# An antibody Fv against the sheet face of a Bacillaceae HPr protein

The surface covered by this antibody was mainly the β-sheet of an HPr family phosphocarrier protein from Bacillaceae. It comprised the N-terminal strand and its neighbours, together with bordering loops and helices, and it mixed exposed nonpolar side chains with many glutamates. All structures and binding effects described here came from computation, and none should be taken as an experimental result.

Target sequence: MILERFTVTDKMGIHARPATKLVQTANKFTSNIYLGFGETQVNMKSITGIMTLGIAEGMNIEVMTEGEDEREAFQTLCELIEKECIGISSKAIS

Starting Fv: VH: EVQLQQSGPELVKPGASVKVSCKASGYTFNLLFNYWVKQNHGESLEWIAYISLENGKAFYNQKFQGKATVTLDKSSSTAFMHLNSLTSEDSAVYYCARIGFSKPFWGQGTLVTVSA VL: QAVVTQESALTTSPGETVTLTCRSSTGAVTTRYFINWVQEKPDHLFSGLIGVTDRRLPGVPARFSGSLTGDKAVLTITGAQTEDEAIYFCALHYSRNMVFGGGTKLTVL

Here is the predicted structure of the unmutated complex.
């Protein structure tokens, strides 16, 4: 299990377009993949789960991967989040 | 609120097996994993295994592979841990814990005593 | 495998602020760890305090807080109470490894 925290930088938050990219990427992997928000989490492989959270710009989220391919899933999702300007890693914020 | 109820204490002979249950009640949909933990006589804690509440896939501490088997009955919200080939070194209190992005919830513990 | 180190014992007084630390032998404790703090009271009574580094949940007194400071996880008790006398464990989970600290016995005089 690997975790990372991001601050959402997309001006519209995690709306349909970034949510679709997250879902499509997450579905390439066999690991369990979760989007953490506050005291709850949703399955990142479910567009409905992500869309119901109403995540806005400036909010903090967690990405968790857990399974056989968790390292590959983690790296790919972190790269996607940064390259698509969905968010920036809390570790990258100094 | 989540409540974890474990099965009662076990007194068994060397070479026997035990099965510990952990039933969750209440508000469980925000929890991801069920962990099993051994508390040794020196009060140290060791994790044994965890099981995904979503798909029932288990992961084991290598020290406990072959000793412990963990399973999940989703319909009853009950996790199980089976310990085989017991020795006096397996005498301990065993806990279940359920964890998600919320605080962990712990069972009350199950005392297992292995006595000749 | 990682060794997780905590202070073996700390003594404080009612109303004082006390800080418990949790270090890993393999390097800095970061937000990539799934970090939990648990309290053990007499007769093996375990209660969860903090999840995901800093999340205090309903039912946990506001005087408990979790954080990362430098290279370690930290539990802070702001205004310690006599009922806070207990053993405090940190648990670190990264990748396939979950390791408990040895526990810190907190005495409140």

Heavy-chain and light-chain residues carry the prefixes H: and L:, and target residues have none. Numbering runs sequentially along each chain and follows no antibody scheme. Each mutant was built on the parent, meaning the best design up to that point, and compared with it.

## The central strands and their borders

The predicted affinity of H:Y50M+L:R32S fell far below that of the parent, the starting Fv. In CDR-H2, H:Y50 had lain against E66 and hydrogen-bonded to it. In CDR-L1, L:R32 had formed a salt bridge with E4, touched L3 and F74, and paired its backbone with that of L3. Methionine lacks the hydroxyl and serine lacks the reach and charge, so either swap could have been costly. The mutant could not be placed reliably on the target, and both swaps were dropped.

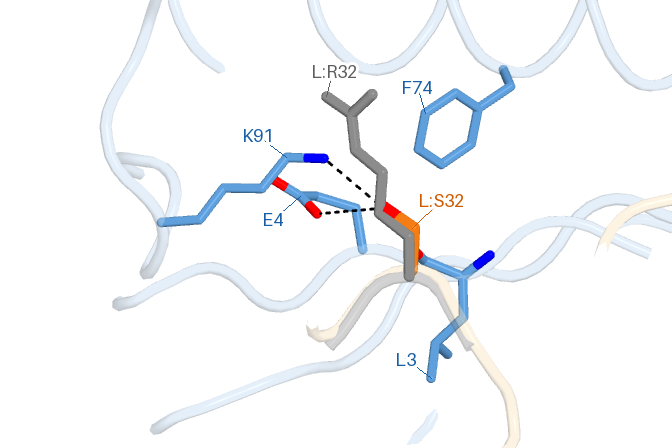
The L:R32S swap with L3, E4, F74 and K91, showing the old side chain in gray, the new one in orange and target residues in blue. Each close-up shows one of several predicted models, with close polar atoms joined by dashes; the text follows the consensus of the predictions, so the two can differ.

For H:G100L, the forecast was much weaker binding. H:G100, in CDR-H3, had made no lasting contact with the target, and the mutant yielded no trustworthy complex. The glycine may have provided room or a backbone shape needed by adjacent H:F101, which rested on L3, G36, Q41, E62 and M64.

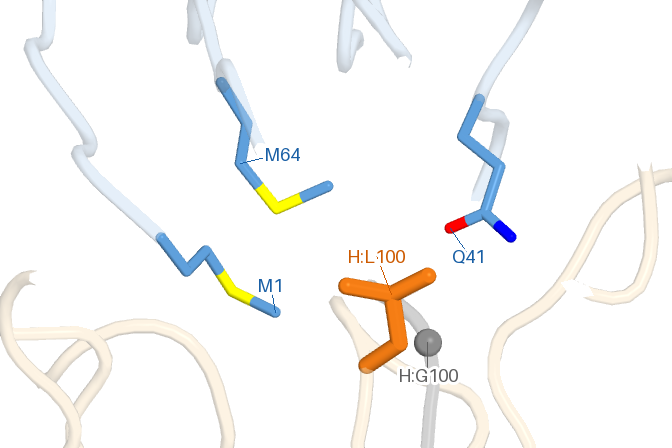
The H:G100L swap with M1, Q41 and M64.

H:F33L looked like neither a better nor a worse binder in the model. The CDR-H1 phenylalanine had covered M1, M64 and E66, and leucine retained M1 and E66. Elsewhere, H:S52 gained a hydrogen bond to N32 while H:N30 lost one to T40. A smaller hydrophobic side chain apparently sufficed, but it offered no advantage and phenylalanine was kept.

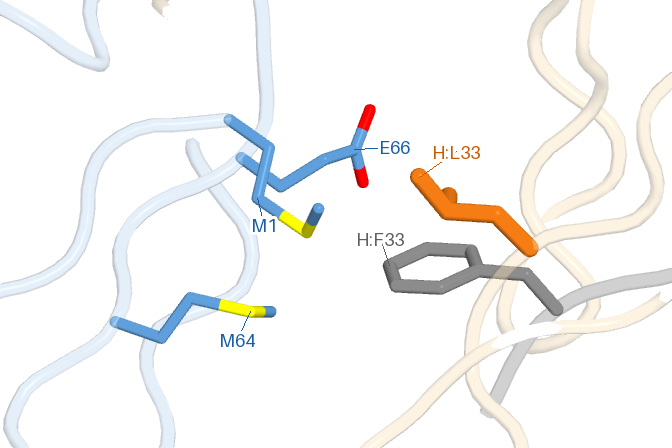
The H:F33L swap with M1, M64 and E66.

Predicted affinity for L:Y33R stayed about the same. This CDR-L1 tyrosine had only grazed L3, and arginine found no regular partner. The hydrogen bond from L:T31 to E4 disappeared, while L:R96 came to touch E70. The position seemed too peripheral for the added charge to matter, and the parent was unchanged.

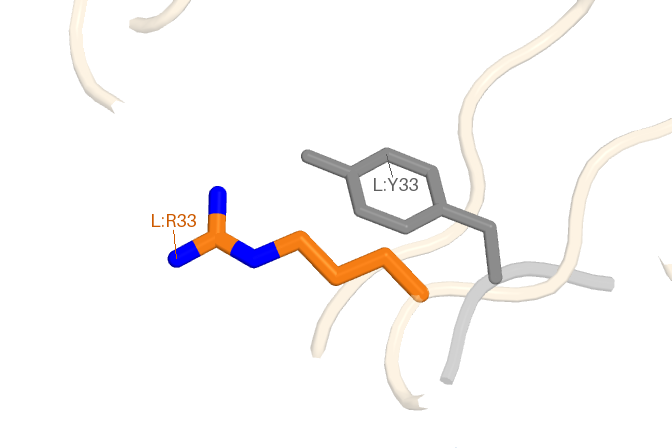
The L:Y33R swap, with no target residue near enough to be drawn.

The computed affinity of H:F33H sank below the parent's. Histidine still lay against M1 and E66 and added a hydrogen bond to E66, but it no longer reached M64. Leucine had lost M64 without penalty, so the likelier problem was polarity. Burying an imidazole beside methionine may have cost more in lost hydration than the new bond repaid.

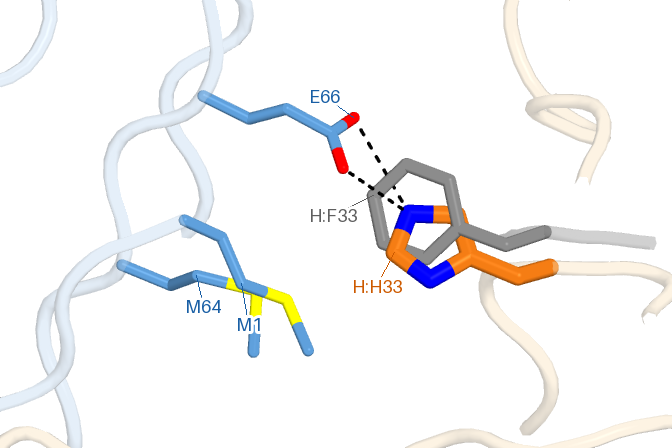
The H:F33H swap with M1, M64 and E66.

## The N-terminal strand and the light-chain loops

For L:T53W, the model indicated essentially no change in binding. The CDR-L2 threonine had not engaged the target, whereas tryptophan lay against R5, a common pairing of aromatic ring and arginine. However, the backbone hydrogen bond from L:V52 to R5 was lost, as was the contact of H:F33 with M64. Gains and losses may have cancelled, and the swap was not retained.

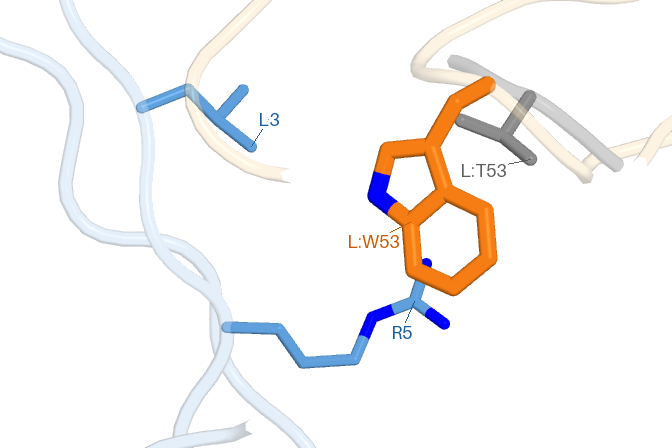
The L:T53W swap with L3 and R5.

L:Y94G+L:R96W looked like a poorer binder than the parent in the prediction. In CDR-L3, L:Y94 had rested on I2 and L:R96 had hydrogen-bonded to the G67 backbone. Glycine gave up the I2 contact and took over the backbone bond to M1 from L:S95, while tryptophan merely brushed M1, G67 and E68. The salt bridge between H:K57 and E68 also disappeared. Lost cover over I2 and lost positive charge near an acidic loop were both plausible causes, and they could not be separated.

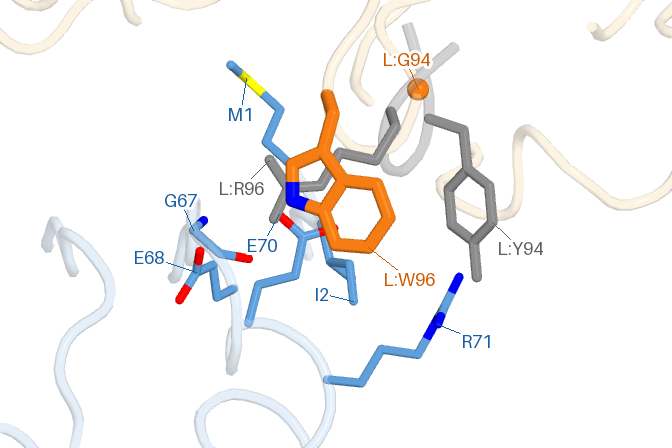
The L:Y94G+L:R96W swaps with M1, I2, G67, E68, E70 and R71.

Predicted affinity for L:R32L went down. Leucine kept the contact with F74 but lost the E4 salt bridge and the interactions with L3, and H:K57 again parted from E68. Leucine could apparently imitate the aliphatic stem of arginine but could not replace its charged tip.

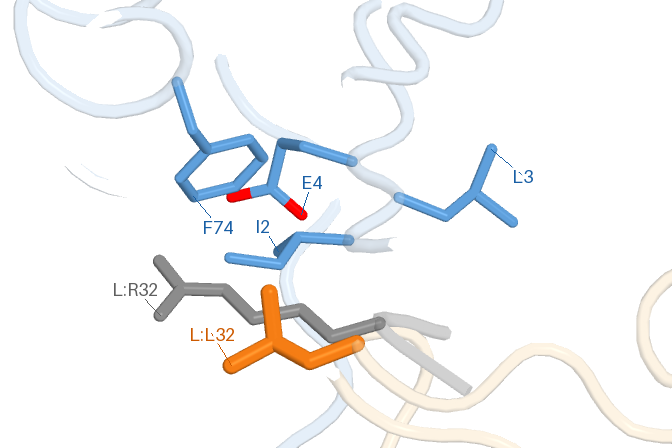
The L:R32L swap with I2, L3, E4 and F74.

The modelled affinity of L:S95T rose above the parent's. This CDR-L3 serine had hydrogen-bonded to E70 and, through its backbone, to M1. Threonine preserved the backbone bond, let go of E70 and made a new contact with I2. Its extra methyl group probably suited the nonpolar isoleucine, a gain that could outweigh an exposed hydrogen bond. This mutant became the parent.

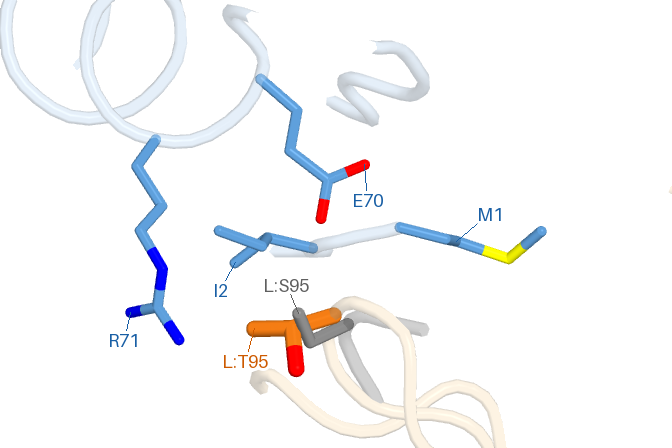
The L:S95T swap with M1, I2, E70 and R71.

## The sheet face and its acidic rim

For H:F33I, the expectation was weaker binding. Where phenylalanine had spanned M1, M64 and E66, isoleucine only skimmed M1. H:N30 lost its hold on T40 and H:E54 its hydrogen bond to N43, although new contacts formed with N32 and Y34. Since leucine had been tolerated, shape seemed to matter as well as hydrophobicity: isoleucine branches next to the backbone and may have fitted this space poorly.

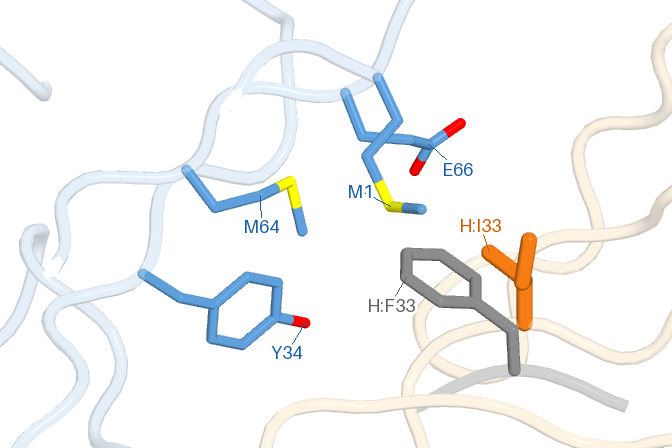
The H:F33I swap with M1, Y34, M64 and E66.

H:F59N+H:F101H looked, by calculation, like a worse binder than the parent. In CDR-H2, H:F59 had lain against E66, and asparagine made no persistent contact. Histidine at H:101 stayed near G36, Q41 and M64 and formed hydrogen bonds to E62 and the backbones of G38 and T40. It left L3, however, and both H:F33 and L:F34 lost touch with M64. The new polar bonds may not have compensated for looser nonpolar packing, although neither swap was examined alone.

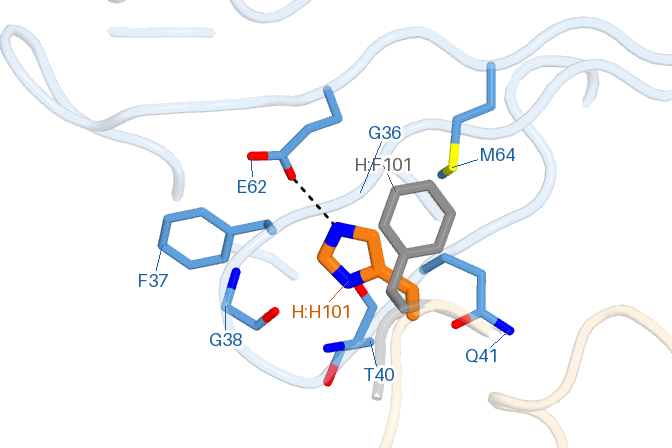
The H:F101H swap with G36, F37, G38, T40, Q41, E62 and M64.

Predicted affinity for L:H93F declined. Histidine and phenylalanine at this CDR-L3 position both lay against M1, so the contacts did not explain the result. The parent kept its histidine.

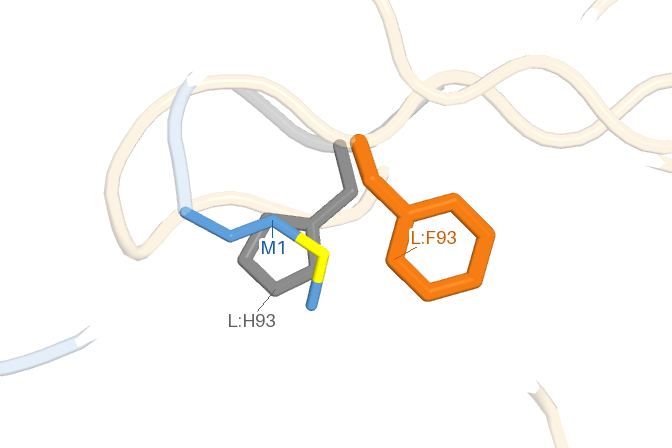
The L:H93F swap with M1.

The computed affinity of H:K103R+H:P104I exceeded the parent's. Neither original CDR-H3 residue had consistently touched the target. Arginine formed a salt bridge with E39, isoleucine remained out of contact, and L:R32 gained a contact with I2. The longer reach of arginine may have suited this acidic loop, but removing proline could also have reshaped CDR-H3. The pair was carried forward together, with neither swap individually credited.

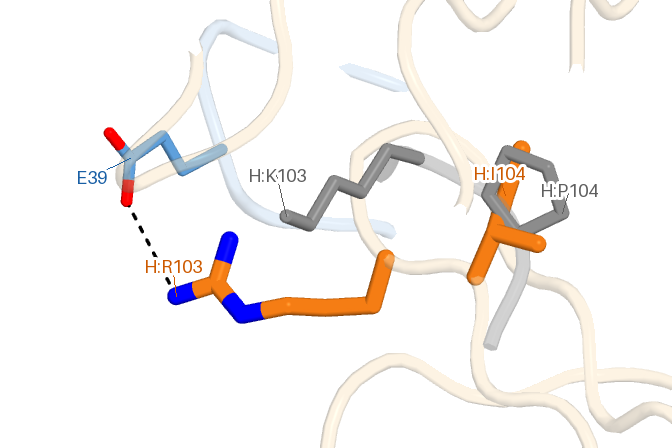
The H:K103R+H:P104I swaps with E39.

## The two flanks of the site

For L:Y94H, the prediction was a loss of binding strength. Tyrosine had rested on I2, whereas histidine made only glancing contact with M1 and I2. L:R32 and L:T95 also lost their contacts with I2. The large ring therefore seemed to support a small cluster around the isoleucine, consistent with the earlier decline when glycine occupied this position in a double mutant.

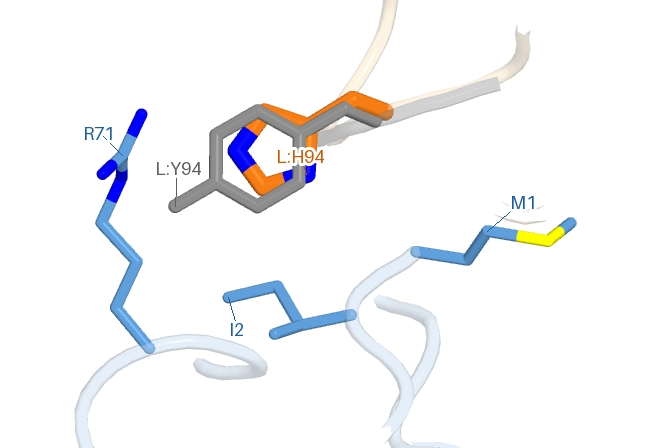
The L:Y94H swap with M1, I2 and R71.

L:R32Y looked like a far worse binder in the model. Tyrosine preserved the contacts with I2 and F74 and the backbone bond to L3, and it even reached K91, but the E4 salt bridge was gone. Every replacement tried here had removed the positive charge, which pointed to that charge as important. The contacts did not show why tyrosine cost more than leucine.

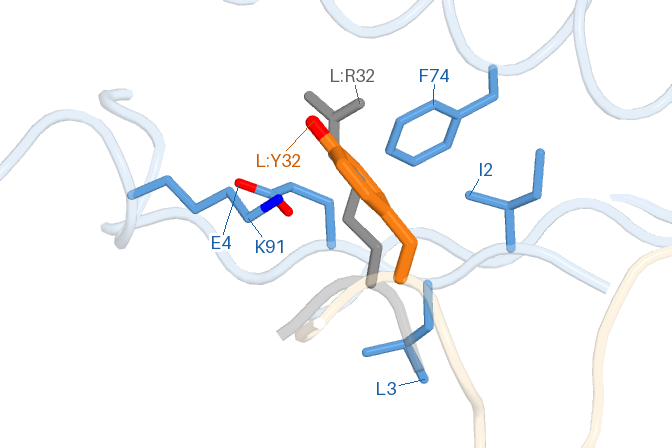
The L:R32Y swap with I2, L3, E4, F74 and K91.

Predicted affinity for H:L32D went up sharply. The CDR-H1 leucine had lain against Y34 and Q41, while aspartate scarcely reached Q41. Its neighbour H:L31 now settled onto Y34 and Q41 and formed a backbone hydrogen bond to Q41, as H:N30 lost its own. The benefit was probably indirect, with a short, water-loving residue allowing the loop to present a different leucine to the sheet. This mutant became the parent.

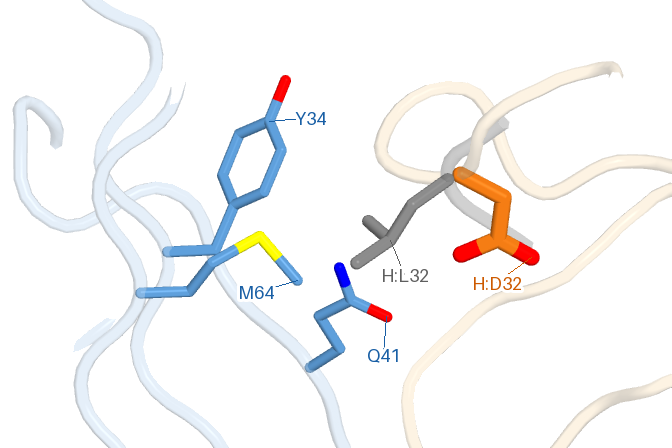
The H:L32D swap with Y34, Q41 and M64.

The modelled affinity of H:L31Q+H:F33N dropped far below the parent's. H:L31 had covered Y34, Q41, V42 and N43, whereas glutamine retained only Y34 and Q41, hydrogen-bonding to the backbone of the latter. H:F33 had covered M1, Y34, M64 and E66, and asparagine offered just a hydrogen bond to E66. H:E54 also lost its bond to N43. Together the amides removed much of the loop's hydrophobic surface, the likely reason for the decline, and both were discarded.

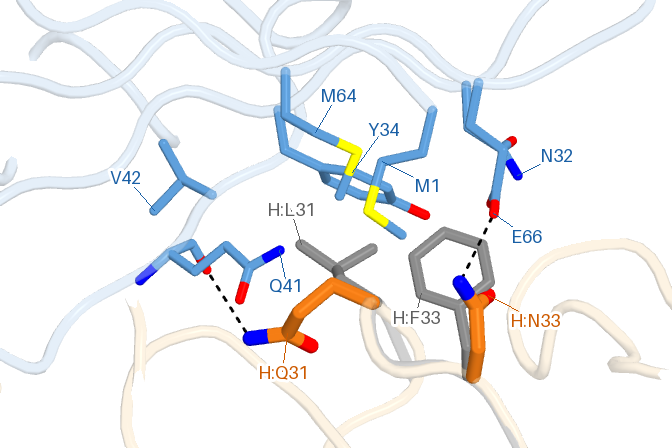
The H:L31Q+H:F33N swaps with M1, N32, Y34, Q41, V42, M64 and E66.

For L:V52E, the forecast was much poorer binding. This CDR-L2 valine had made a backbone hydrogen bond to R5. The mutant was placed differently on the target, with glutamate forming a salt bridge to R17 and touching T20. Those contacts belonged to another binding arrangement and suggested that the original one accommodated glutamate badly. The swap was not kept.

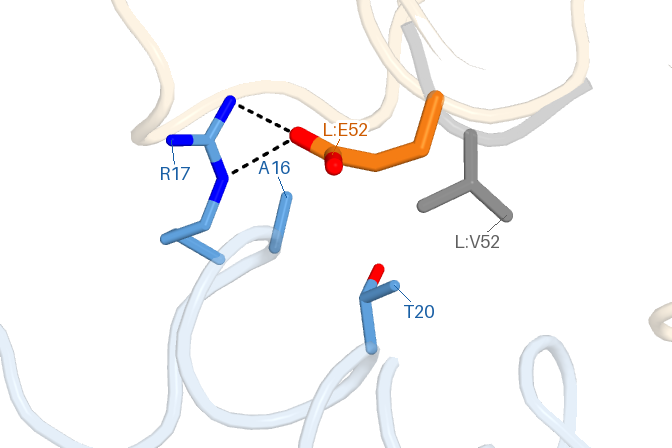
The L:V52E swap with A16, R17 and T20, with the old binder superimposed on the new pose.

## What the target wants from a binder

The best design carried H:L32D+H:K103R+H:P104I+L:S95T. It was predicted to bind far better than the starting Fv, and its interface was modelled with confidence.

Final Fv: VH: EVQLQQSGPELVKPGASVKVSCKASGYTFNLDFNYWVKQNHGESLEWIAYISLENGKAFYNQKFQGKATVTLDKSSSTAFMHLNSLTSEDSAVYYCARIGFSRIFWGQGTLVTVSA VL: QAVVTQESALTTSPGETVTLTCRSSTGAVTTRYFINWVQEKPDHLFSGLIGVTDRRLPGVPARFSGSLTGDKAVLTITGAQTEDEAIYFCALHYTRNMVFGGGTKLTVL

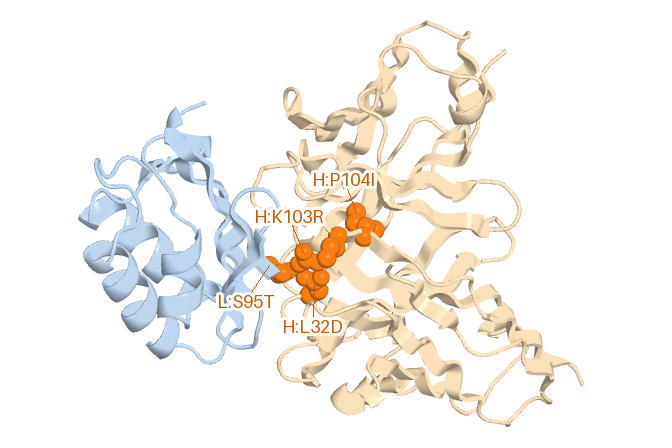
The whole final complex, with the target in pale blue, the binder in pale orange and side chains that differ from the start as orange spheres.

The predictions favored nonpolar cover across the sheet. In the final model, H:L31 lay over Y34 and Q41 to N43, H:F33 over M1, Y34, M64 and E66, and H:F101 over L3, G36, Q41, E62 and M64. Phenylalanine or leucine suited H:33, and aspartate was preferred to leucine at H:32. On the N-terminal strand, the preference was for tyrosine at L:94 and threonine at L:95 against I2, with histidine at L:93 beside M1. The backbones of L:T95 and L:R32 bonded to M1 and L3.

Around this centre, the models favored complementary charges and hydrogen bonds. Arginine at L:32, paired with E4, had the strongest support. L:R96 paired with E68, while L:R55 with E62 and L:D54 with R5 were present but never varied. H:Y50 bonded to E66, and H:R103, first seen with E39, bonded to Q41 in the final complex.

The predictions argued against uncharged residues at L:32, polar residues or isoleucine at H:33, leucine in place of H:G100, and glutamate at L:52. Extra bulk at L:53 or charge at L:33 brought no computed gain, and new hydrogen bonds did not rescue mutants that gave up nonpolar cover on the sheet.